# Side-chain swaps in a minibinder against a bacterial DUF1579 protein

The starting design is a helical minibinder of 65 residues, which rests its first and third helices against the strands and loops of a bacterial DUF1579 domain-containing protein.

Target sequence: MADDGGTGARAHGRTPEPHPDLKGLDRLVGTWEVSGEARGRVTFEWMEGGFFLTQRVHLEHEGQEIKGVEIIGHEKPFGAEPSEEIRSRFYASTGDTLDYVYEMEGDALTIWAGGKGSPAYYRGTFGADGDTLTGAWHYPGGGGYETTSTRVG

Starting design: NLAEYFYRAFESLLEELGLDPETDEEVRELFEKYSEKAKKVKSSFAFQFLLYEYYRELKRIKRRR

Predicted complex (target, then binder):
């Protein structure tokens, strides 16, 4: 019984390590200036242990300020297996708590509002140097908004 | 601007799922409920989640049909 064939089994008290699919999120680490239809700054950094990425958000879109903190990772209830999806919760300065699912495929980042397959989702693509992320939120009926994020730190 | 966008999104979801508020009372009532909620939306993330919740409710109706 082994989850990767070369290390111990999950059910026998092994010291867990962060799931390999989180490595793609390393590309987000840093401080980004956001421009386009939303403007402001966001900062991503790993929490100690490497299991959760935090995003601190200070943006404006259509005259509305968006501020808060998001925690991104595999959710693991005590004594259970981690979720298969990379999940997050955004804690907004308005008091709202909002759930998302993150997916990385190659240079593409997808963020589903609420759950995978949501009709509202973000899709962005990292530039060749890894210091730009160009993308948009997409809504049914052809709506949404576009942003470009540029790493500044 | 968000409210107008919400109506377009509603129609797109109804079409995708094959649901018709003119012939299905539950679908019509849900449309009216979410239309009222959409008028109160003040931010893009509130809009995103209202769309997600509407979609989930439509999917529940669809499964019962």
């Amino acid at each position: 019984m082994a989850d990767d064939g070369g290390t111990g089994a999950r059910a026998h008290g092994r010291t867990p390590e962060p799931h390999p699919d989180l490595k793609g999120l390393d590309r987000l680490v840093g401080t980004w200036e956001v421009s386009g239809e939303a403007r402001g700054r966001v900062t991503f950094e790993w929490m100690e242990g490497g299991f959760f990425l935090t995003q601190r958000v200070h943006l404006e879109h259509e005259g509305q300020e968006i501020k808060g903190v998001e925690i991104i990772g595999h959710e693991k209830p005590f004594g259970a297996e981690p979720s298969e999806e990379i999940r997050s919760r955004f804690y907004a300065s308005t008091g709202d708590t909002l759930d998302y699912v993150y997916e990385m495929e190659g240079d593409a980042l997808t963020i589903w509002a609420g759950g995978k397959g949501s009709p509202a989702y973000y899709r962005g693509t990292f530039g060749a140097d890894g210091d730009t992320l160009t993308g948009a939120w997409h809504y049914p009926g052809g709506g949404g908004y576009e942003t470009t994020s540029t790493r500044v730190g | 601007n968000l409210a107008e966008y919400f109506y377009r999104a509603f129609e797109s979801l109804l079409e995708e799922l094959g649901l018709d508020p003119e012939t299905d009372e539950e679908v019509r009532e849900l449309f009216e409920k979410y239309s009222e909620k959409a008028k109160k939306v003040k931010s893009s993330f509130a809009f995103q989640f209202l769309l997600y919740e509407y979609y989930r409710e439509l999917k529940r109706i669809k499964r019962r049909r």

Helix 3 supplies most of the interface. Its S44 hydrogen-bonds to the target's H61, its Q48 reaches the target's Y100, W137 and Y139, and its F45, F49, Y52 and Y55 line a surface running from the target's I66 to P119. Helix 1 lies over the target's loop around P140. Throughout, the residues named up to position 56 are the binder's, and those from 61 onward are the target's.

All structures and binding effects here are computed rather than measured, and may be mistaken. Each mutant is made from, and compared with, the best design so far, called the incumbent.

## 1. L13W

Per the model, L13W probably lowers affinity for the target sharply. The binder's L13, on helix 1, lies against the target's P119 and P140, and tryptophan touches the same prolines. The contacts thus leave the loss unexplained, though the large, rigid ring may be hard to accommodate. Leucine stays.

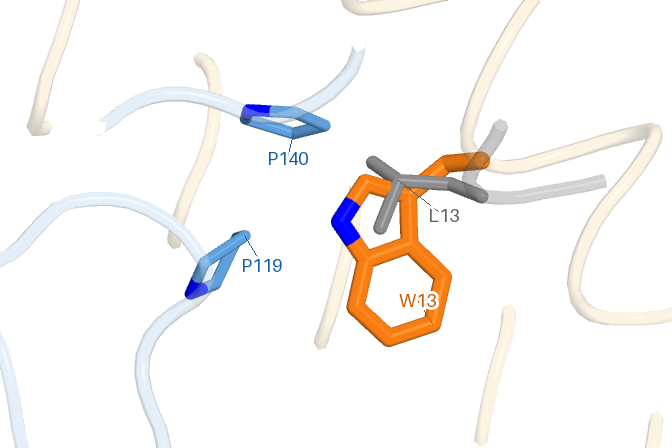
L13W beside the target's P119 and P140, with the old side chain in gray, the new one in orange and target residues in blue. In every panel, a dashed line is a polar contact in that particular model; the discussion ignores those that don't recur across predictions.

## 2. S43N

Against the incumbent, S43N likely wins on binding. The serine, in the loop before helix 3, has no lasting contact with the target, and asparagine only grazes the target's Q64. Farther away, the binder's R8 gains a hydrogen bond to the backbone of G141. The benefit may be indirect, since asparagine often suits the start of a helix. S43N is carried forward.

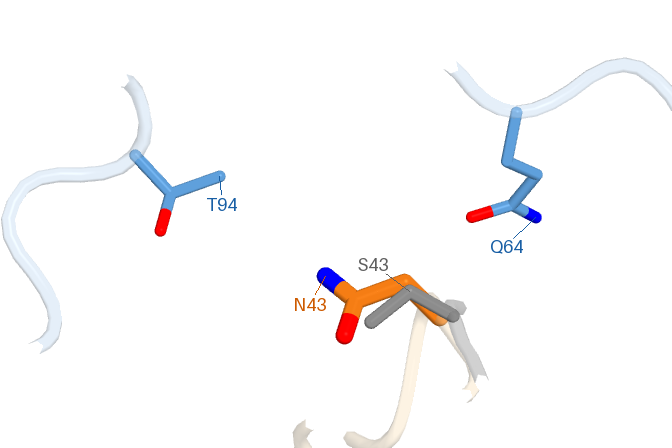
S43N with the target's Q64 and T94.

## 3. S44G

For S44G, predicted binding is lower. In the incumbent, this helix 3 serine sits lightly against the target's H61, I66, Y139 and Y145, whereas glycine just brushes Q64 and Y139. The binder's Y5 gains contacts, but R8 loses its bond to G141. Glycine removes a hydroxyl from a partly polar niche and may loosen the helix, so serine is retained.

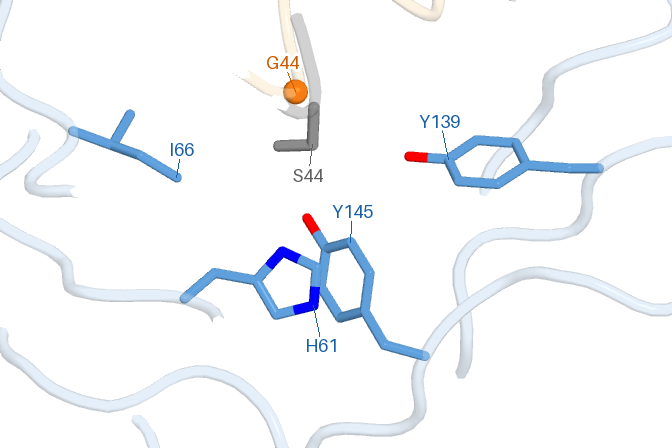
S44G among the target's H61, I66, Y139 and Y145.

## 4. S12F

S12F is predicted to be unfavorable for binding. On helix 1, the binder's S12 touches the target's P140 and hydrogen-bonds to the backbone of G141. Phenylalanine leans on both residues but gives up the bond. A small polar group seems to suit this exposed backbone better than a ring does, and the swap is dropped.

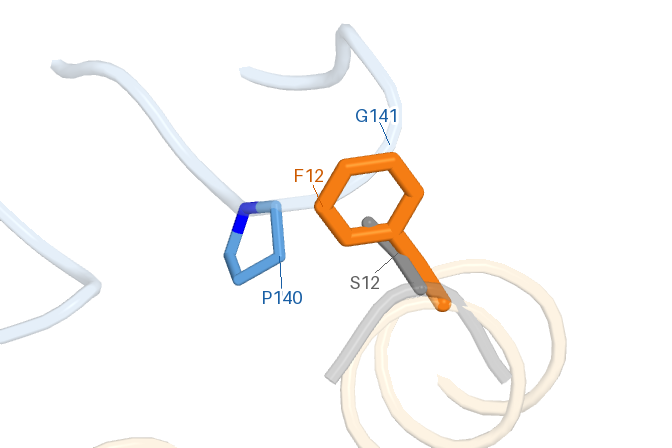
S12F next to the target's P140 and G141.

## 5. Y52R

The model suggests that Y52R greatly lowers affinity. The binder's Y52, on helix 3, covers the target's G114, G115 and S118, while arginine reaches only G114. Glycines leave their backbone open to a flat ring, and a flexible, charged chain probably covers it poorly. Tyrosine remains.

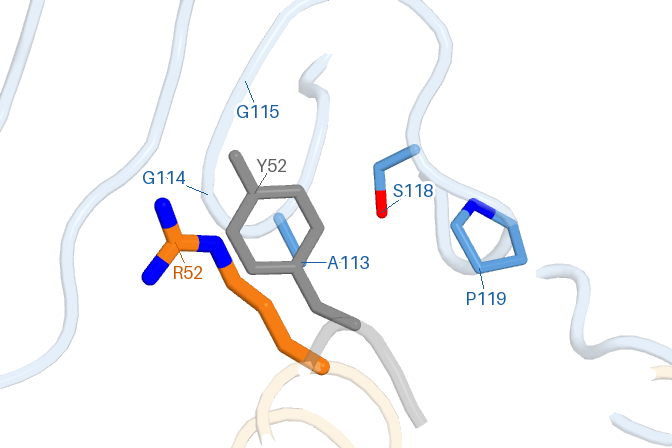
Y52R against the target's stretch from A113 to G115, with S118 and P119.

## 6. Y55Q

Compared with the incumbent, Y55Q likely loses on binding by a wide margin. The tyrosine, farther along helix 3, rests on the target's P119. Glutamine finds no stable partner, and the binder adopts a different pose. Aromatic rings stack well on proline, so this contact may help hold the binder in place. The mutant is set aside.

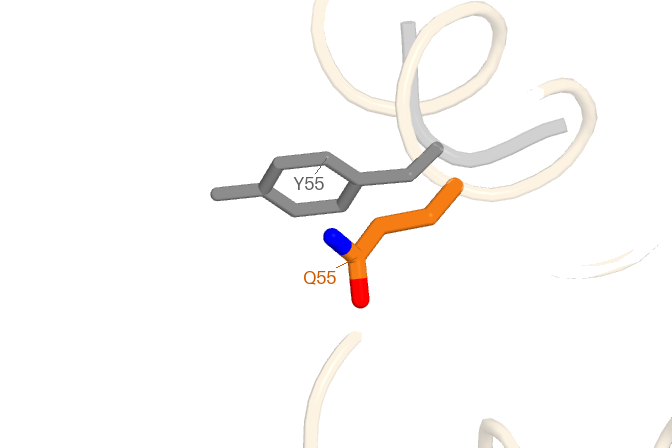
Y55Q, with the old binder laid onto the new pose and no target residue near enough to draw.

## 7. Y5E and Y55W

For Y5E together with Y55W, computed binding is higher. On helix 1, the binder's Y5 lies against the target's G143, and glutamate instead hydrogen-bonds to the backbone of G144. At position 55, tryptophan keeps the contact with P119 and spreads onto G117 and S118. The binder's S44 also settles against Y145 and Y52 against A113, while R8 loses its bond to G141.

Both the backbone bond and the broader ring are plausible contributors, but neither swap is tested alone. They pass together into the new incumbent.

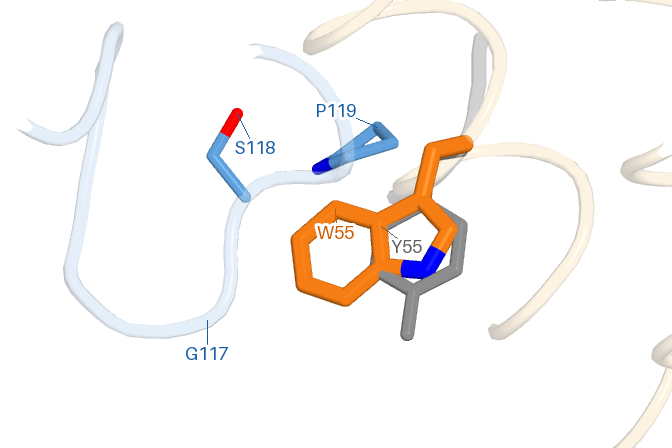
Y55W over the target's G117, S118 and P119.

## 8. L50A

L50A is expected to be unfavorable for binding. Neither leucine nor alanine at this helix 3 position holds a contact with the target, and the neighboring L51 even gains one with the target's P140. The interface does not explain the decline, although leucine may support the binder's own fold. L50 is kept.

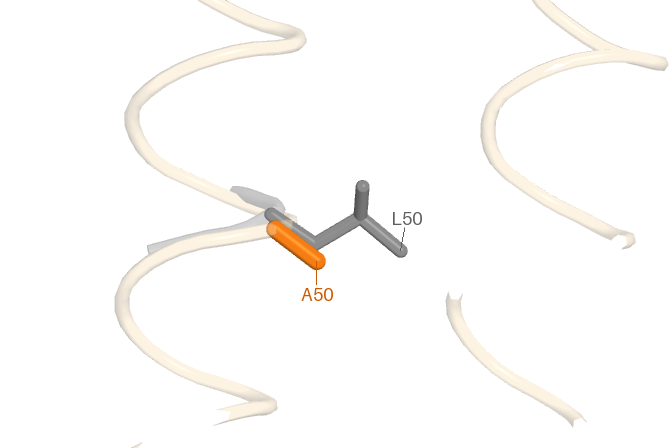
L50A, with no target residue close enough to be drawn.

## 9. Q48M

Per the model, Q48M probably weakens binding. The binder's Q48, in the middle of the helix 3 interface, hydrogen-bonds to the target's Y100 and Y139 and fits against A120, W137 and Y139. Methionine preserves the packing and adds Y145, but forms neither bond. Other contacts shift too, including the loss of the bond from the binder's E5 to G144. This aromatic pocket apparently prefers a slim side chain with a polar tip, so glutamine stays.

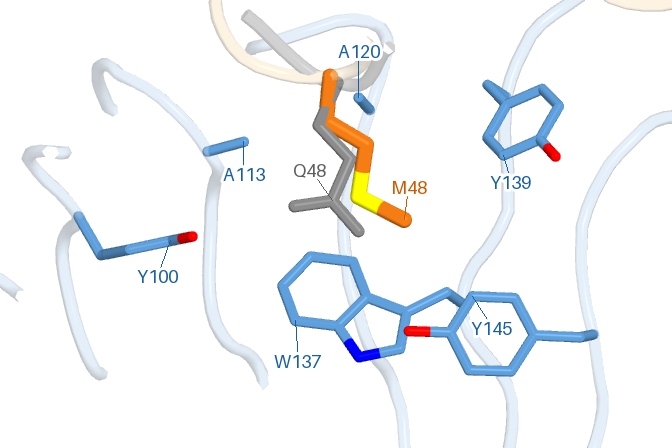
Q48M amid the target's Y100, A120, W137, Y139 and Y145.

## 10. S44I

Set against the incumbent, S44I likely loses on binding. The binder's serine now rests on the target's Y145, and isoleucine adds H61 and Y139, so more contact does not guarantee a better prediction. With glycine also disfavored, the niche seems to call for a small side chain able to hydrogen-bond. The incumbent is unchanged.

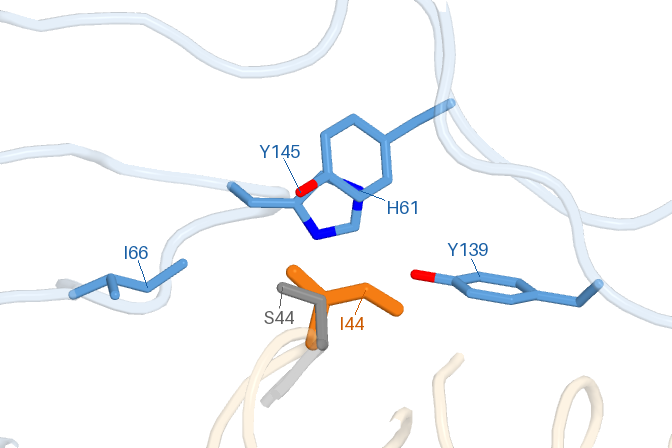
S44I surrounded by the target's H61, I66, Y139 and Y145.

## 11. L13E

For L13E, modelled binding is much lower. Glutamate keeps leucine's contact with the target's P140 but loses P119, and new contacts from the binder's S44 and L51 do not compensate. Prolines offer a charged group no partner. Taken with the tryptophan mutant, this suggests that the position needs a hydrophobic residue of moderate size, and leucine is retained.

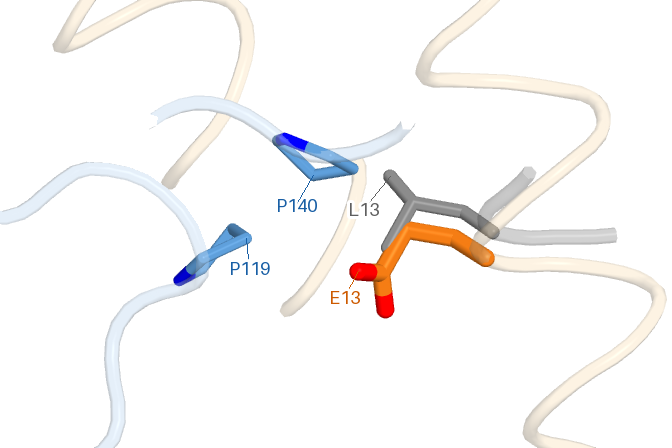
L13E near the target's P119 and P140.

## 12. F45L and L51F

The pair F45L and L51F is predicted to be unfavorable for binding. Both lie on helix 3. Leucine at 45 meets the same target residues as phenylalanine, namely I66, F90 and L98, while phenylalanine at 51 extends from Y139 to A120 and P140. The binder gains hydrogen bonds to Q64 and H61, but its F47 leaves Y139 and its S44 leaves Y145.

The smaller residue may underfill its hydrophobic patch, or the larger may crowd its neighbors. The effects cannot be separated, and neither swap is kept.

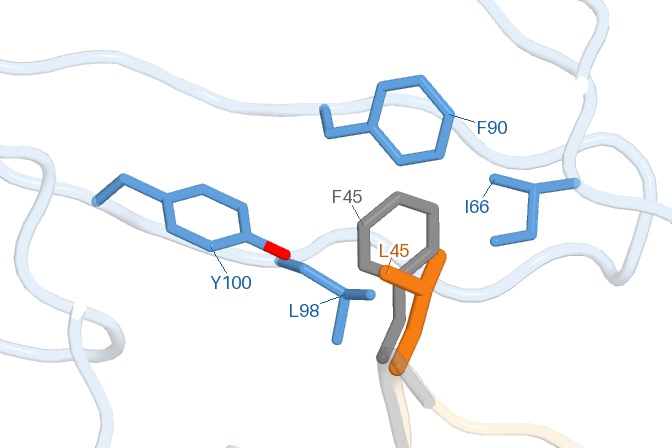
F45L with the target's I66, F90, L98 and Y100.

## 13. Q48Y and W55T

According to the model, Q48Y with W55T probably reduces affinity severely. In the incumbent, Q48 bonds to the target's Y100 and Y139, and W55 covers G117, S118 and P119. The mutant cannot be placed reliably on the target, so its contacts are unknown. Tyrosine may overfill the pocket, and threonine lacks a ring to lay on the proline, but neither can be blamed individually. Both are discarded.

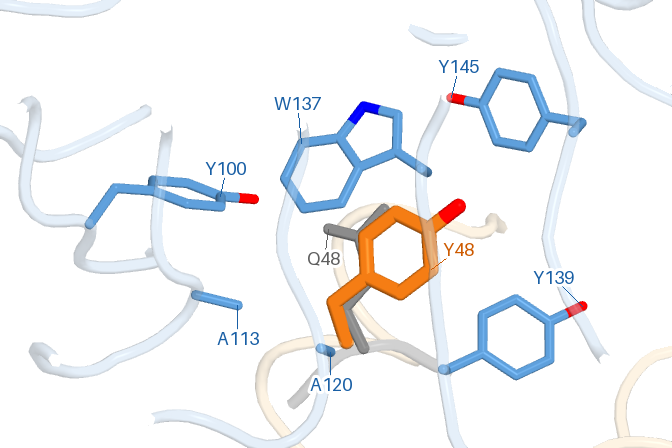
Q48Y with the target's Y100, A120, W137 and Y139.

## 14. A9L

Against the incumbent, A9L likely loses heavily on binding. The binder's A9 sits on the target's P140, and leucine reaches Y139 as well. Although S44 gains a bond to H61, it leaves Y145, and E5 loses its bond to G144. The extra bulk probably disturbs the close seating of helix 1 on this loop. Alanine remains.

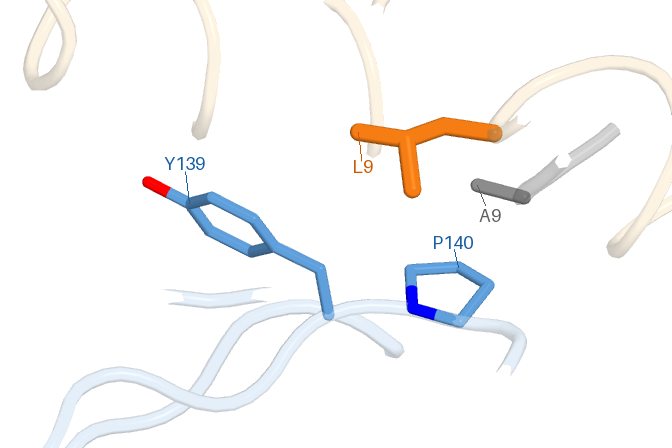
A9L against the target's Y139 and P140.

## 15. Y52I

For Y52I, expected binding is lower. Isoleucine retains tyrosine's contacts with the target's A113 and G114 but misses G115 and S118. The binder's R56 gains a bond to the backbone of G114, while Q48 parts from A120 and L51 trades Y139 for P140. As with arginine, the loss of a flat ring spanning the loop is a plausible cause, and Y52 is kept.

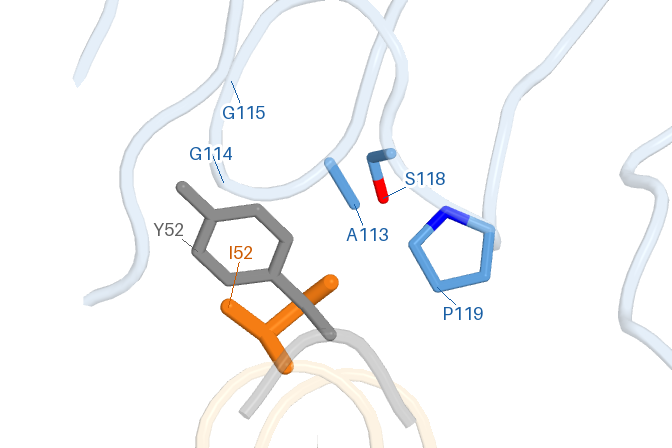
Y52I beside the target's A113, G114, G115 and S118.

## 16. A46L

A46L is predicted to be favorable for binding. The alanine, early in helix 3, makes no persistent contact, whereas leucine reaches the target's D96. The binder's K42 now meets Q64, and S44 both touches and hydrogen-bonds to H61. These gains come with the loss of L13's contact with P119 and Q48's bond to Y100. Leucine cannot pair with aspartate's charge, so it may help by covering the edge of the site and adjusting how the helix sits. A46L joins the incumbent.

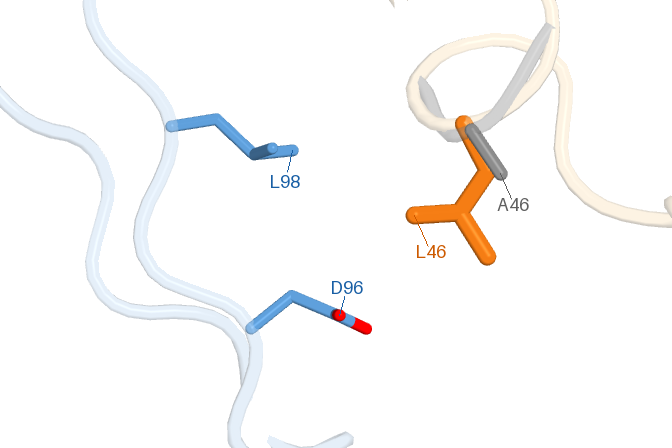
A46L next to the target's D96 and L98.

## 17. R8Q

Per the model, R8Q probably leaves affinity about where it is. The binder's R8, on helix 1, only skims the target's P140 and G141, and glutamine skims P140 alone. Elsewhere, L13 regains P119 and L51 meets P140. Arginine's charge appears to matter little at this peripheral position, and the incumbent stands.

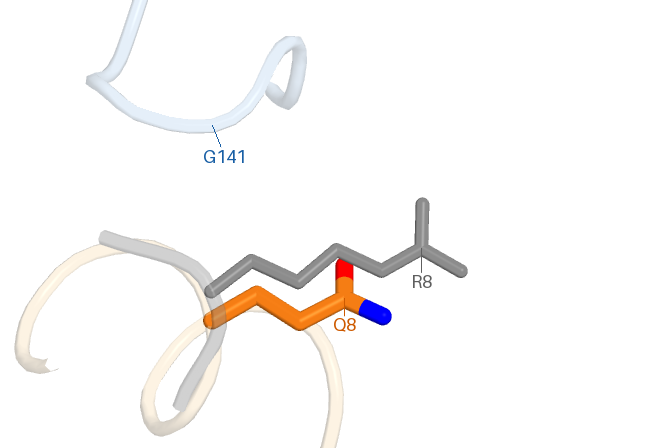
R8Q near the target's G141.

## The final design and what the target favors

The best design overall is mutant 16, which carries Y5E, S43N, A46L and Y55W. It is predicted to bind far better than the starting design, and its interface is modelled with confidence.

Final design: NLAEEFYRAFESLLEELGLDPETDEEVRELFEKYSEKAKKVKNSFLFQFLLYEYWRELKRIKRRR

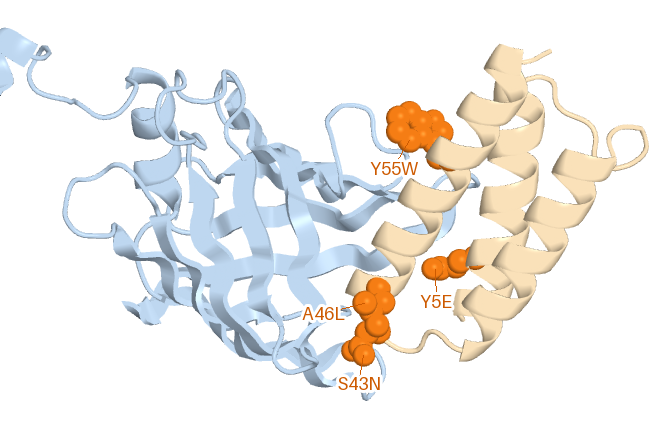
The final complex, with the target in pale blue, the binder in pale orange and the side chains that differ from the start as orange spheres.

The predictions favor an interface carried by helix 3, with flat aromatic side chains over the target's loop from G114 to P119: tyrosine at binder position 52 and a ring at 55, where tryptophan is favored in combination with E5. Position 48 suits glutamine, bonded to the target's Y139, and position 44 suits serine, beside H61 and Y145. The binder's F45 and F49 cover the surface around the target's L98, and its F47 and L51 flank Y139, although none of these is tested alone. Asparagine at 43 and leucine at 46 and 50 are preferred, with little or no direct contact.

On helix 1, the predictions favor a close fit around the target's P140, with alanine at 9, serine at 12 and leucine at 13. They argue against added bulk at these positions, charge at 13, loss of the ring at 52 or 55, and hydrophobic replacements for the polar side chains at 44 and 48, even where such replacements touch more of the target.